The surface that this minibinder covered on KdpE, the KDP operon transcriptional regulatory protein of Gammaproteobacteria, centred on one helix, where exposed hydrophobic side chains lay among charged ones. It extended across a neighbouring loop to the start of another helix.

Target sequence: MATILLIEDEAQIKKFLRISLEAHDYQVLETRLGEQGLAMLVEQQIDLLILDLGLPDMDGQDVIKALRKWSQIPIIVLSVRSSEEEKVQALDAGANDYVTKPFGISELMARVRALLRINDNTVATSSKREVNGLYIDLAEYQVKLDNQLIHLSRKEFELLRLLTEQPGHILTHRYLTQTIWGESFVDETHYLRVLVRQLRHKLGEETIQPRFIETVQGVGYRFKV

Starting three-helix binder: MSGQSYLEIAYRPGLTNADRKRLYRQIVADLVREWVAESPGEGAAQARRWQREFEATAEEIFQ

Predicted structure:
């Protein structure tokens, strides 16, 4: 049974989220304060954090940074109409998803289930991955789609490896460019867009509704699960 | 439902899934009323939208 910590200042939202999470058989801990939330994260076994950035006692970004010094549990950020820059900052600090208020409760529950399913898939590092009909052999640099070999360039394979390493998690433009090309290229988003287009083409993704790679407008990309 | 979780209330001995569904719906309705009373404009619209989603959730969970 998973335990979810909810750090949220708005009482009505917190009450609704708690009842919905509990009805889905989650244990729920809650606080309205970031400092108390950090203490609870240290003291108790928590499997997922739902975090409002607009906390009364501290910057919610600092909660993310503090947690990421020692934990890789999923973090979903809730926020009211924030700039693309604020979304990118939270994701770069280590958040896994970002949801803008107002949001659908069913949408949030689906994101919670998806992130917890990935976390439960705990066989450590495997050299072989199978995600959404793709088979990836990290040791042999081999990719198959529906049992057909697909030839990827070195950079295309690296992009696919990063995307499938954390399926469902948003990877920012900055993170992807820095990891693939190095620190001097962090502002070169054009190279990433070309690389993603090339990878999508080889995966047969030429539709409006992508099967594998989702664009998160102004933020980055994720691998759909 | 200050101080008590739904789990503590709904999983007391002797309750059925029908009882749990009824309690869930009752608690949601009370929360909607409270939210509407405190924020009649934008909050009320959100609370009623969520009530509909919560009703659908109740039908899925407590079959």
């Amino acid at each position: 049974m998973a335990t979810i910590l909810l750090i949220e200042d708005e009482a009505q939202i917190k009450k609704f989220l708690r009842i919905s999470l509990e009805a889905h058989d989650y244990q729920v801990l809650e606080t309205r304060l970031g400092e108390q939330g950090l203490a609870m994260l240290v003291e108790q076994q928590i499997d997922l954090l739902i975090l409002d950035l607009g906390l009364p006692d501290m910057d919610g970004q600092d909660v993310i940074k503090a947690l990421r010094k020692w934990s890789q549990i999923p973090i979903i950020v809730l926020s009211v109409r924030s700039s693309e820059e604020e979304k990118v900052q939270a994701l770069d600090a280590g958040a896994n998803d970002y949801v803008t208020k107002p949001f659908g409760i069913s949408e949030l529950m689906a994101r919670v289930r998806a992130l917890l399913r990935i976390n439960d898939n705990t066989v450590a590092t495997s050299s072989k991955r199978e995600v959404n009909g793709l088979y990836i052999d990290l040791a042999e640099y081999q990719v198959k789609l529906d049992n057909q070999l697909i030839h990827l360039s070195r950079k295309e394979f690296e992009l696919l490896r990063l995307l499938t390493e954390q399926p469902g998690h948003i990877l920012t433009h900055r993170y992807l460019t820095q990891t693939i090309w190095g620190e001097s290229f962090v502002d070169e988003t054009h190279y990433l867009r070309v690389l993603v287009r090339q990878l999508r083409h080889k995966l047969g993704e030429e539709t409006i509704q992508p099967r594998f790679i989702e664009t998160v407008q102004g933020v980055g990309y994720r691998f759909k699960v | 439902m200050s101080g008590q979780s739904y789990l503590e209330i709904a999983y007391r001995p002797g309750l059925t899934n029908a009882d749990r569904k009824r309690l869930y719906r009752q608690i949601v309705a009370d929360l909607v009323r409270e939210w509407v009373a405190e924020s009649p404009g934008e909050g009320a619209a959100q609370a009623r939208r969520w009530q509909r989603e919560f009703e659908a959730t109740a039908e899925e969970i407590f079959q």

All structures and outcomes here were computed rather than measured, and real binding may differ. Each mutant was built on, and compared with, the best design so far, called the baseline.

With histidine in place of binder Leu7 and tyrosine in place of Val32, the predicted grip neither tightened nor loosened appreciably. Position 7, in the first helix, moved from target Glu22 to Asp25, while position 32, in the second, nearly let go of target Phe16. Neither original contact seemed essential, and the baseline stayed.

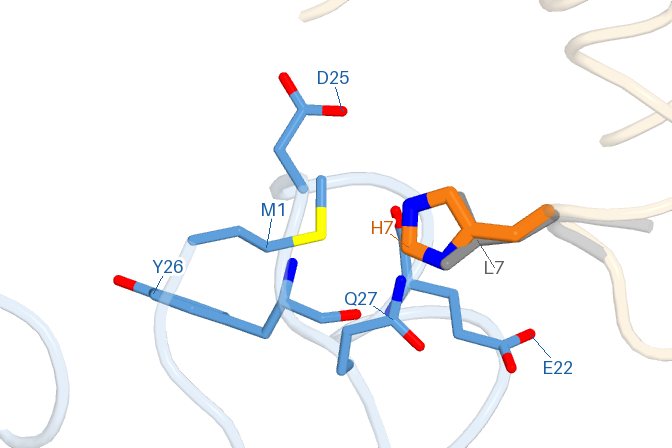
Histidine (orange) in place of Leu7 (gray), with target residues including Glu22 and Asp25 in blue. Throughout, dashed lines are the polar contacts of just the one model drawn; some don't hold up in repeat predictions, and the text doesn't count them.

Leucine in place of Gln4 and serine in place of Trp50 made predicted binding far weaker. No reliable pose emerged. Gln4, in a loop, had no steady contact, but Trp50, in the third helix, had rested against target Ile13, Phe16, Phe103 and Ile105 and hydrogen-bonded to the Phe103 backbone. Losing that large ring was the likelier cause.

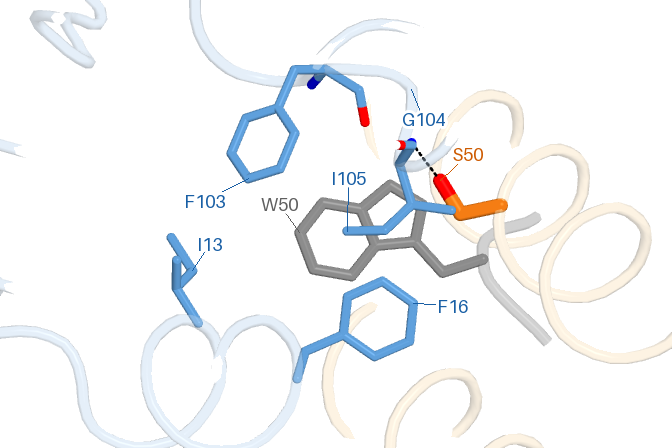
Serine in place of Trp50, with target Ile13, Phe16, Phe103 and Ile105.

With tyrosine in place of Trp35 and tryptophan in place of Glu53, expected binding was greatly reduced. The binder could not be placed with confidence. Its second-helix Trp35 had covered target Gln12, Ile13 and Phe16, while third-helix Glu53 had hydrogen-bonded to the backbone of target Ile105 and Ser106. Either loss could have been responsible.

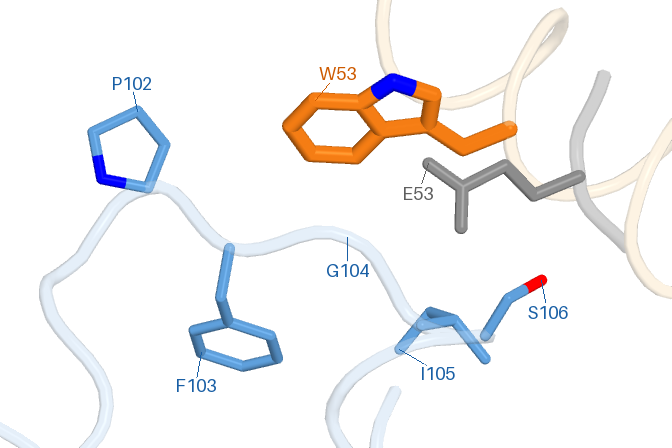
Tryptophan in place of Glu53, with target Gly104, Ile105 and Ser106.

Modelled binding was far worse with methionine in place of Gln46 and isoleucine in place of Glu53. The pose was again uncertain. Gln46, in the third helix, had only grazed target Pro102 and Phe103, so suspicion fell on position 53, where an isoleucine side chain could accept no hydrogen bonds.

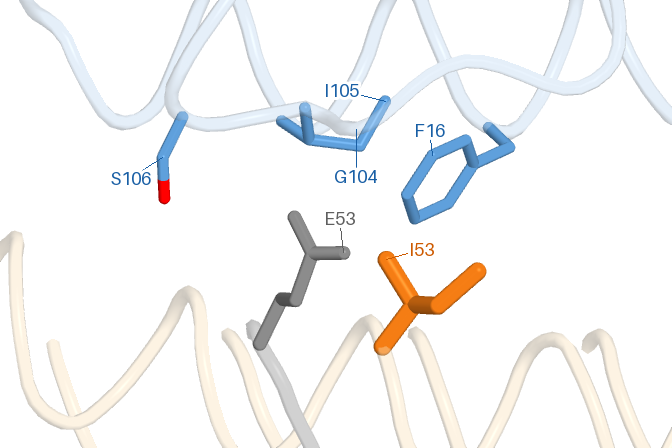
Isoleucine in place of Glu53, with target Gly104, Ile105 and Ser106.

Asparagine in place of Glu34 and arginine in place of Glu53 sharply reduced predicted binding. No dependable complex resulted. Glu34, in the second helix, had formed a salt bridge with target Lys15. Arginine was probably a poor partner for the backbone amides at target Ile105 and Ser106, though the two effects were not separated.

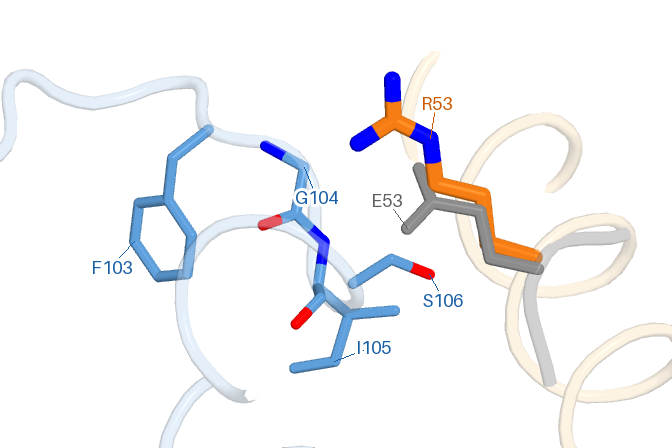
Arginine in place of Glu53, laid onto the earlier pose, with target Gly104, Ile105 and Ser106.

The computed grip hardly changed with aspartate in place of Glu38 and valine in place of Ile61. The shorter acid kept the second helix's hydrogen bond to target Gln12. Valine, in the third helix, barely reached target Ala23 and His24, where isoleucine had packed, suggesting some slack at this edge. Neither substitution was kept.

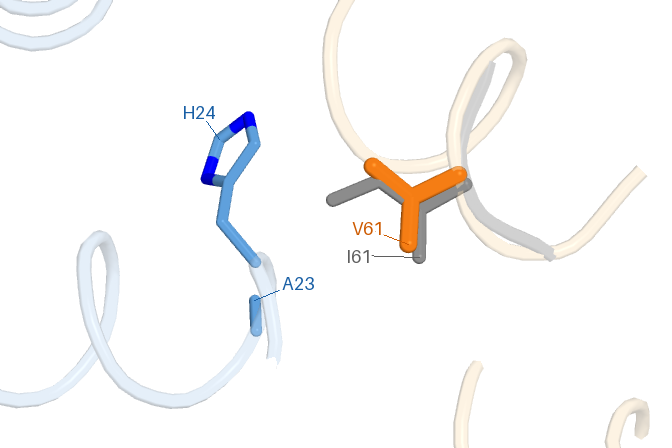
Valine in place of Ile61, with target Ala23 and His24.

Leucine in place of both Thr57 and Ala58 made predicted binding stronger. In the third helix, Leu57 lay against target His24, which threonine had only brushed, while Leu58 made no steady contact. Binder Gly3, Ser5 and Val28 gained contacts with target Arg18, Glu22 and Phe16 respectively, as some packing elsewhere lapsed. Leu57's longer reach plausibly helped, but neither leucine was tested alone. Both entered the baseline.

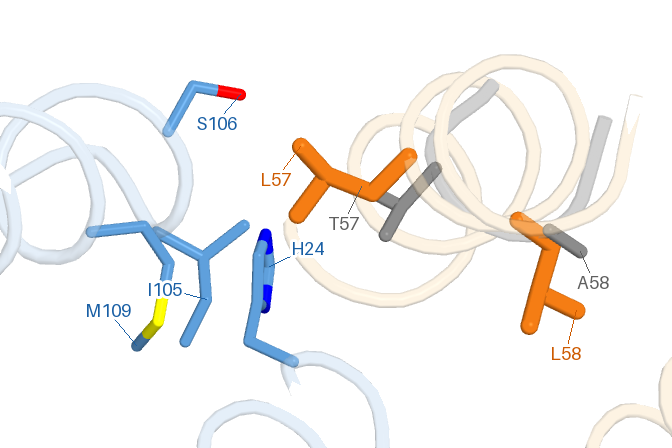
Leucines in place of Thr57 and Ala58, with target His24, Ile105, Ser106 and Met109.

With histidine in place of Gln4 and arginine in place of Glu34, expected binding fell steeply. There was no trustworthy pose. Gln4 had merely skimmed target Arg18, whereas arginine put a positive charge where Glu34 had paired with target Lys15, making repulsion a reasonable explanation.

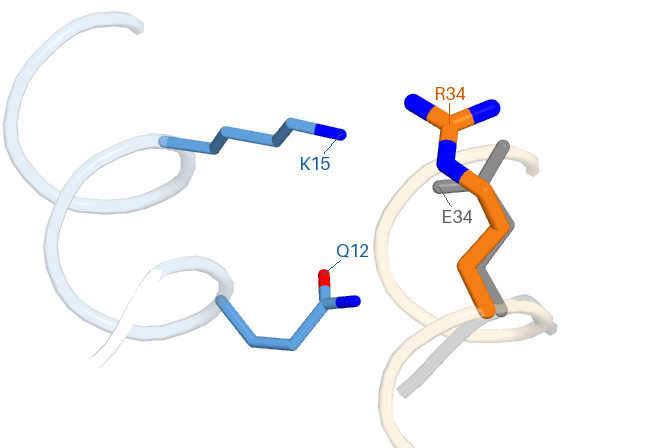
Arginine in place of Glu34, laid onto the earlier pose, with target Gln12 and Lys15.

Modelled binding was far worse with isoleucine in place of Ala47. The binder found no convincing position, although this third-helix alanine had scarcely met target Phe16. That contact did not explain the loss; a bulky, branched side chain may have disturbed the binder's own packing.

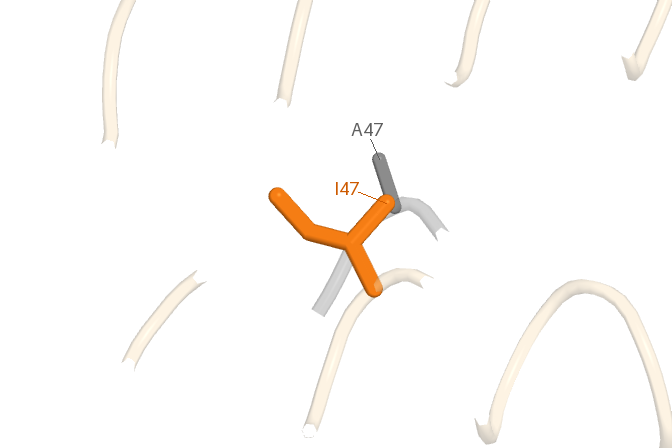
Isoleucine in place of Ala47, with no target residue near enough to draw.

Isoleucine in place of Leu7 and valine in place of Leu57 greatly reduced predicted binding. The new residues still packed against target Glu22 and His24 respectively, but Glu22 lost its hydrogen bonds from binder Ser5 and the backbone of position 7. These modest changes explained the large drop only partly. Both replacements were beta-branched and perhaps suited their helices less well.

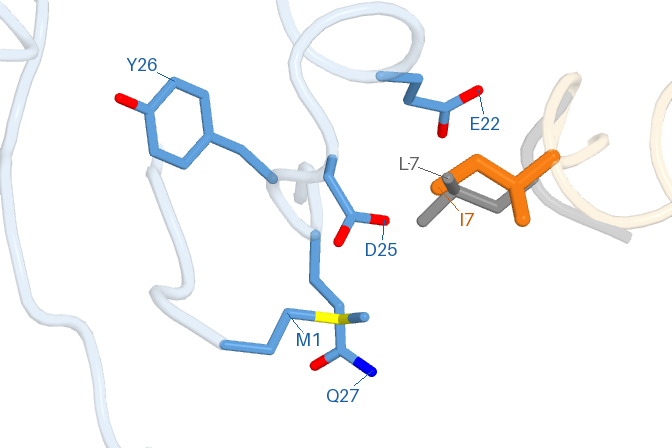
Isoleucine in place of Leu7, with target Glu22, Asp25 and Tyr26.

The computed grip loosened drastically with arginine in place of Leu31 and asparagine in place of Leu57. No pose was reliable. Leu31, in the second helix, had leaned on target Lys15 and Phe16, and Leu57 on target His24. Both sites probably missed their hydrophobic cover, and arginine may also have been repelled by Lys15.

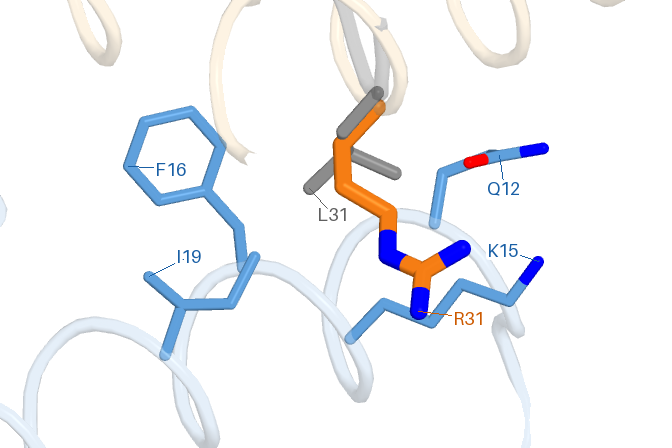
Arginine in place of Leu31, laid onto the earlier pose, with target Lys15, Phe16 and Ile19.

Threonine in place of Tyr6 made predicted binding far stronger. The first-helix tyrosine had lain across target Arg18, Ile19 and Glu22. Threonine gave up that packing, kept the backbone hydrogen bond to Glu22 and added one from its side chain. Binder Leu7 now reached target Asp25 and Tyr26, and binder Tyr11 reached target Met1, so the smaller residue apparently let the helix settle better. It joined the baseline.

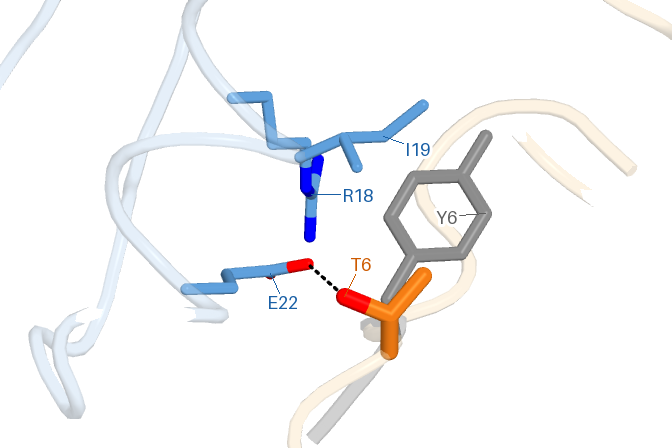
Threonine in place of Tyr6, with target Arg18, Ile19 and Glu22.

With isoleucine in place of Thr6 and glutamine in place of Glu34, expected binding was much reduced. Isoleucine packed against target Ile19 and Glu22 without threonine's hydrogen bonds, and binder Leu7 left target Asp25 and Tyr26. Glutamine gave up the salt bridge to target Lys15. This fitted a role for threonine's hydroxyl without isolating it.

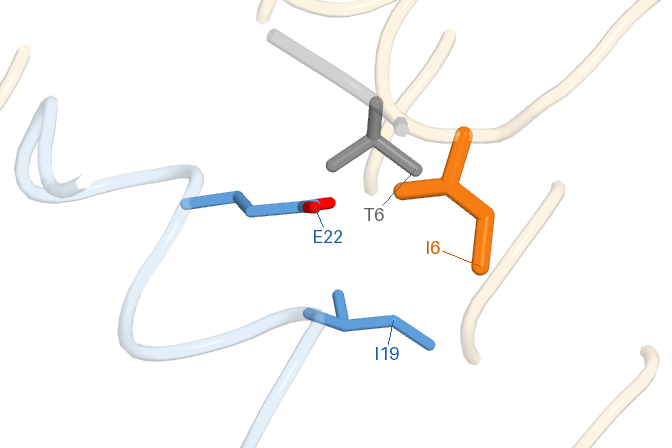
Isoleucine in place of Thr6, with target Ile19 and Glu22.

Modelled binding was better with asparagine in place of Ala10 and alanine in place of Ile27. Ala10 had no steady contact, whereas asparagine hydrogen-bonded from the first helix to target Asp25 and the Glu22 backbone. Binder Leu7 and Tyr11 also gained contacts along that edge. These gains presumably outweighed the thinner contact between second-helix position 27 and target Ile19. Both substitutions were carried forward.

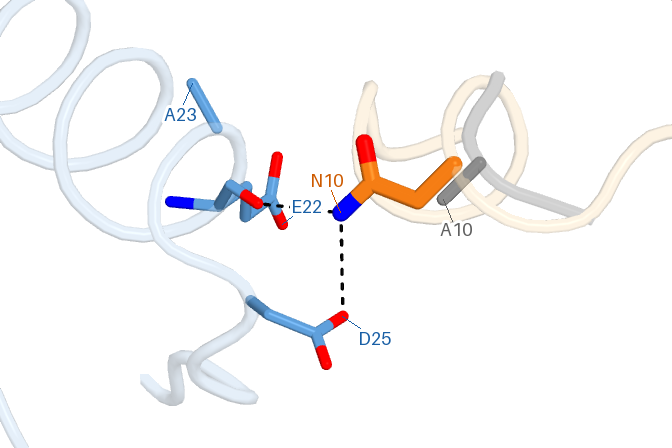
Asparagine in place of Ala10, with target Glu22, Ala23 and Asp25.

Arginine in place of Trp35 and asparagine in place of Leu57 severely reduced predicted binding. No confident placement remained. Trp35 had covered target Gln12, Ile13 and Phe16, and Leu57 by now touched target His24, Ile105 and Ser106. Polar replacements seemed ill suited to this packing.

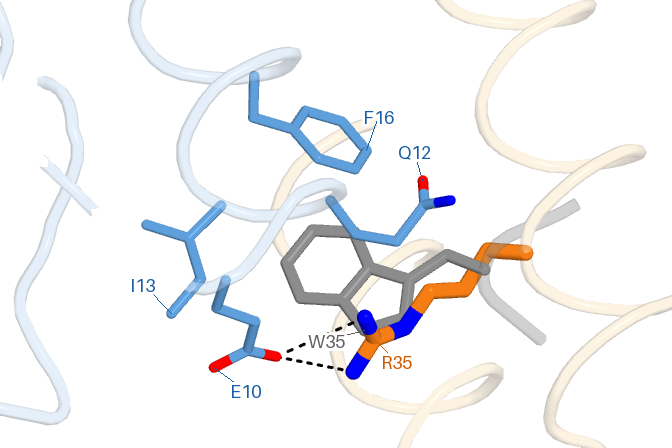
Arginine in place of Trp35, with target Gln12, Ile13 and Phe16.

The computed grip loosened greatly with methionine in place of Leu31 and tryptophan in place of Phe54. Methionine kept leucine's partners and added target Ile19. In the third helix, tryptophan retained target Phe16, Ser20 and Ala23 but traded Ile19 for Ile105, and binder Val28 also lost Ile19. The contacts gave no clear reason for so large a drop, though crowding was possible.

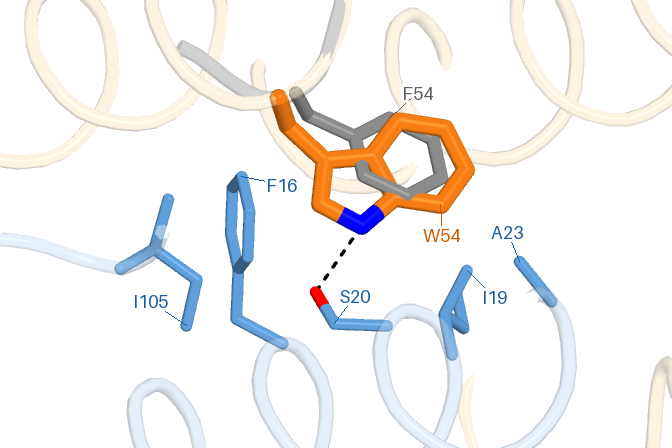
Tryptophan in place of Phe54, with target Phe16, Ile19, Ala23 and Ile105.

Aspartate in place of Glu34 and glutamine in place of Glu53 made predicted binding little different. Aspartate lost the salt bridge to target Lys15 and only grazed Gln12. Glutamine packed against target Gly104 and Ile105 and kept the hydrogen bond to the Ile105 backbone. The bridge thus appeared dispensable here, and hydrogen bonding at position 53 more important than charge. The baseline stayed.

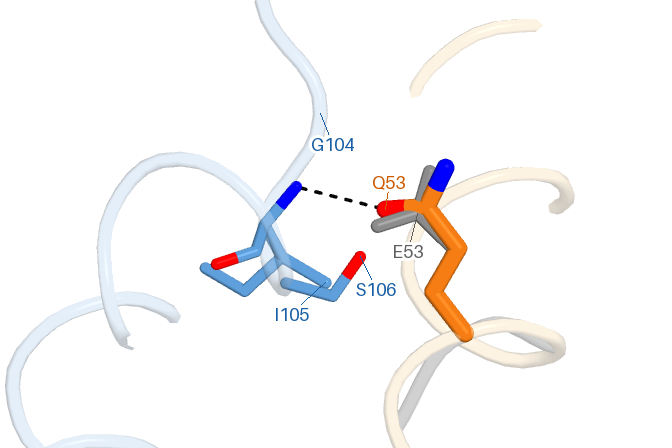
Glutamine in place of Glu53, with target Gly104, Ile105 and Ser106.

With methionine in place of Leu7, expected binding was roughly maintained. Methionine preserved the contacts with target Met1, Glu22, Asp25 and Gln27 and added Tyr26, while some packing elsewhere shifted. A flexible hydrophobic side chain seemed to serve about as well, but it was not kept.

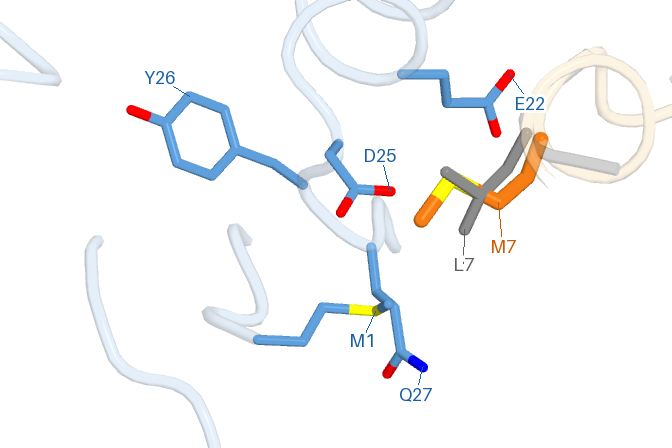
Methionine in place of Leu7, with target Met1, Glu22, Asp25, Tyr26 and Gln27.

The best design overall carried Thr6, Asn10, Ala27, Leu57 and Leu58. It had a confidently modelled interface and was predicted to bind far better than the start.

Final sequence: MSGQSTLEINYRPGLTNADRKRLYRQAVADLVREWVAESPGEGAAQARRWQREFEALLEEIFQ

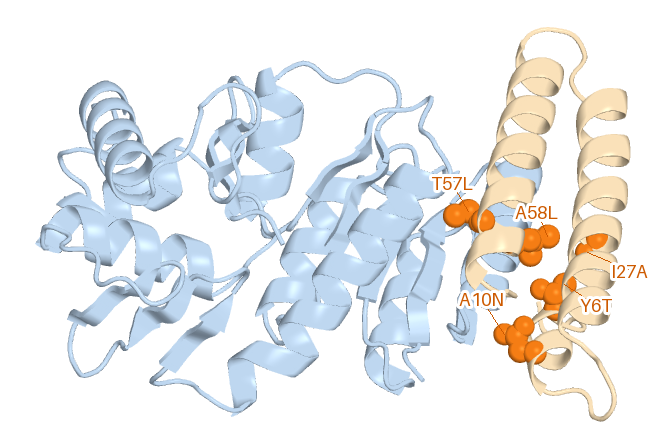
The final complex, with the target pale blue, the binder pale orange and side chains that differ from the start as orange spheres.

The predictions favored a hydrophobic centre, with binder Leu31, Trp35, Trp50 and Phe54 around target Phe16, and Leu57 against target His24. On one flank they favored a hydrogen-bond acceptor at binder position 53, glutamate or glutamine, facing the backbone of target Ile105. On the other they favored small polar residues, Thr6 and Asn10, bonding to target Glu22 and Asp25, with leucine or methionine at position 7. Binder positions 34, 38 and 61 tolerated shorter side chains of the same kind.

The predictions disfavored isoleucine in place of Ala47. On the less certain evidence of paired substitutions, they also argued against polar residues in the binder's hydrophobic centre, a larger ring at 54, hydrophobic or positive residues at 53, positive charge facing target Lys15, and beta-branched residues at binder positions 7 and 57.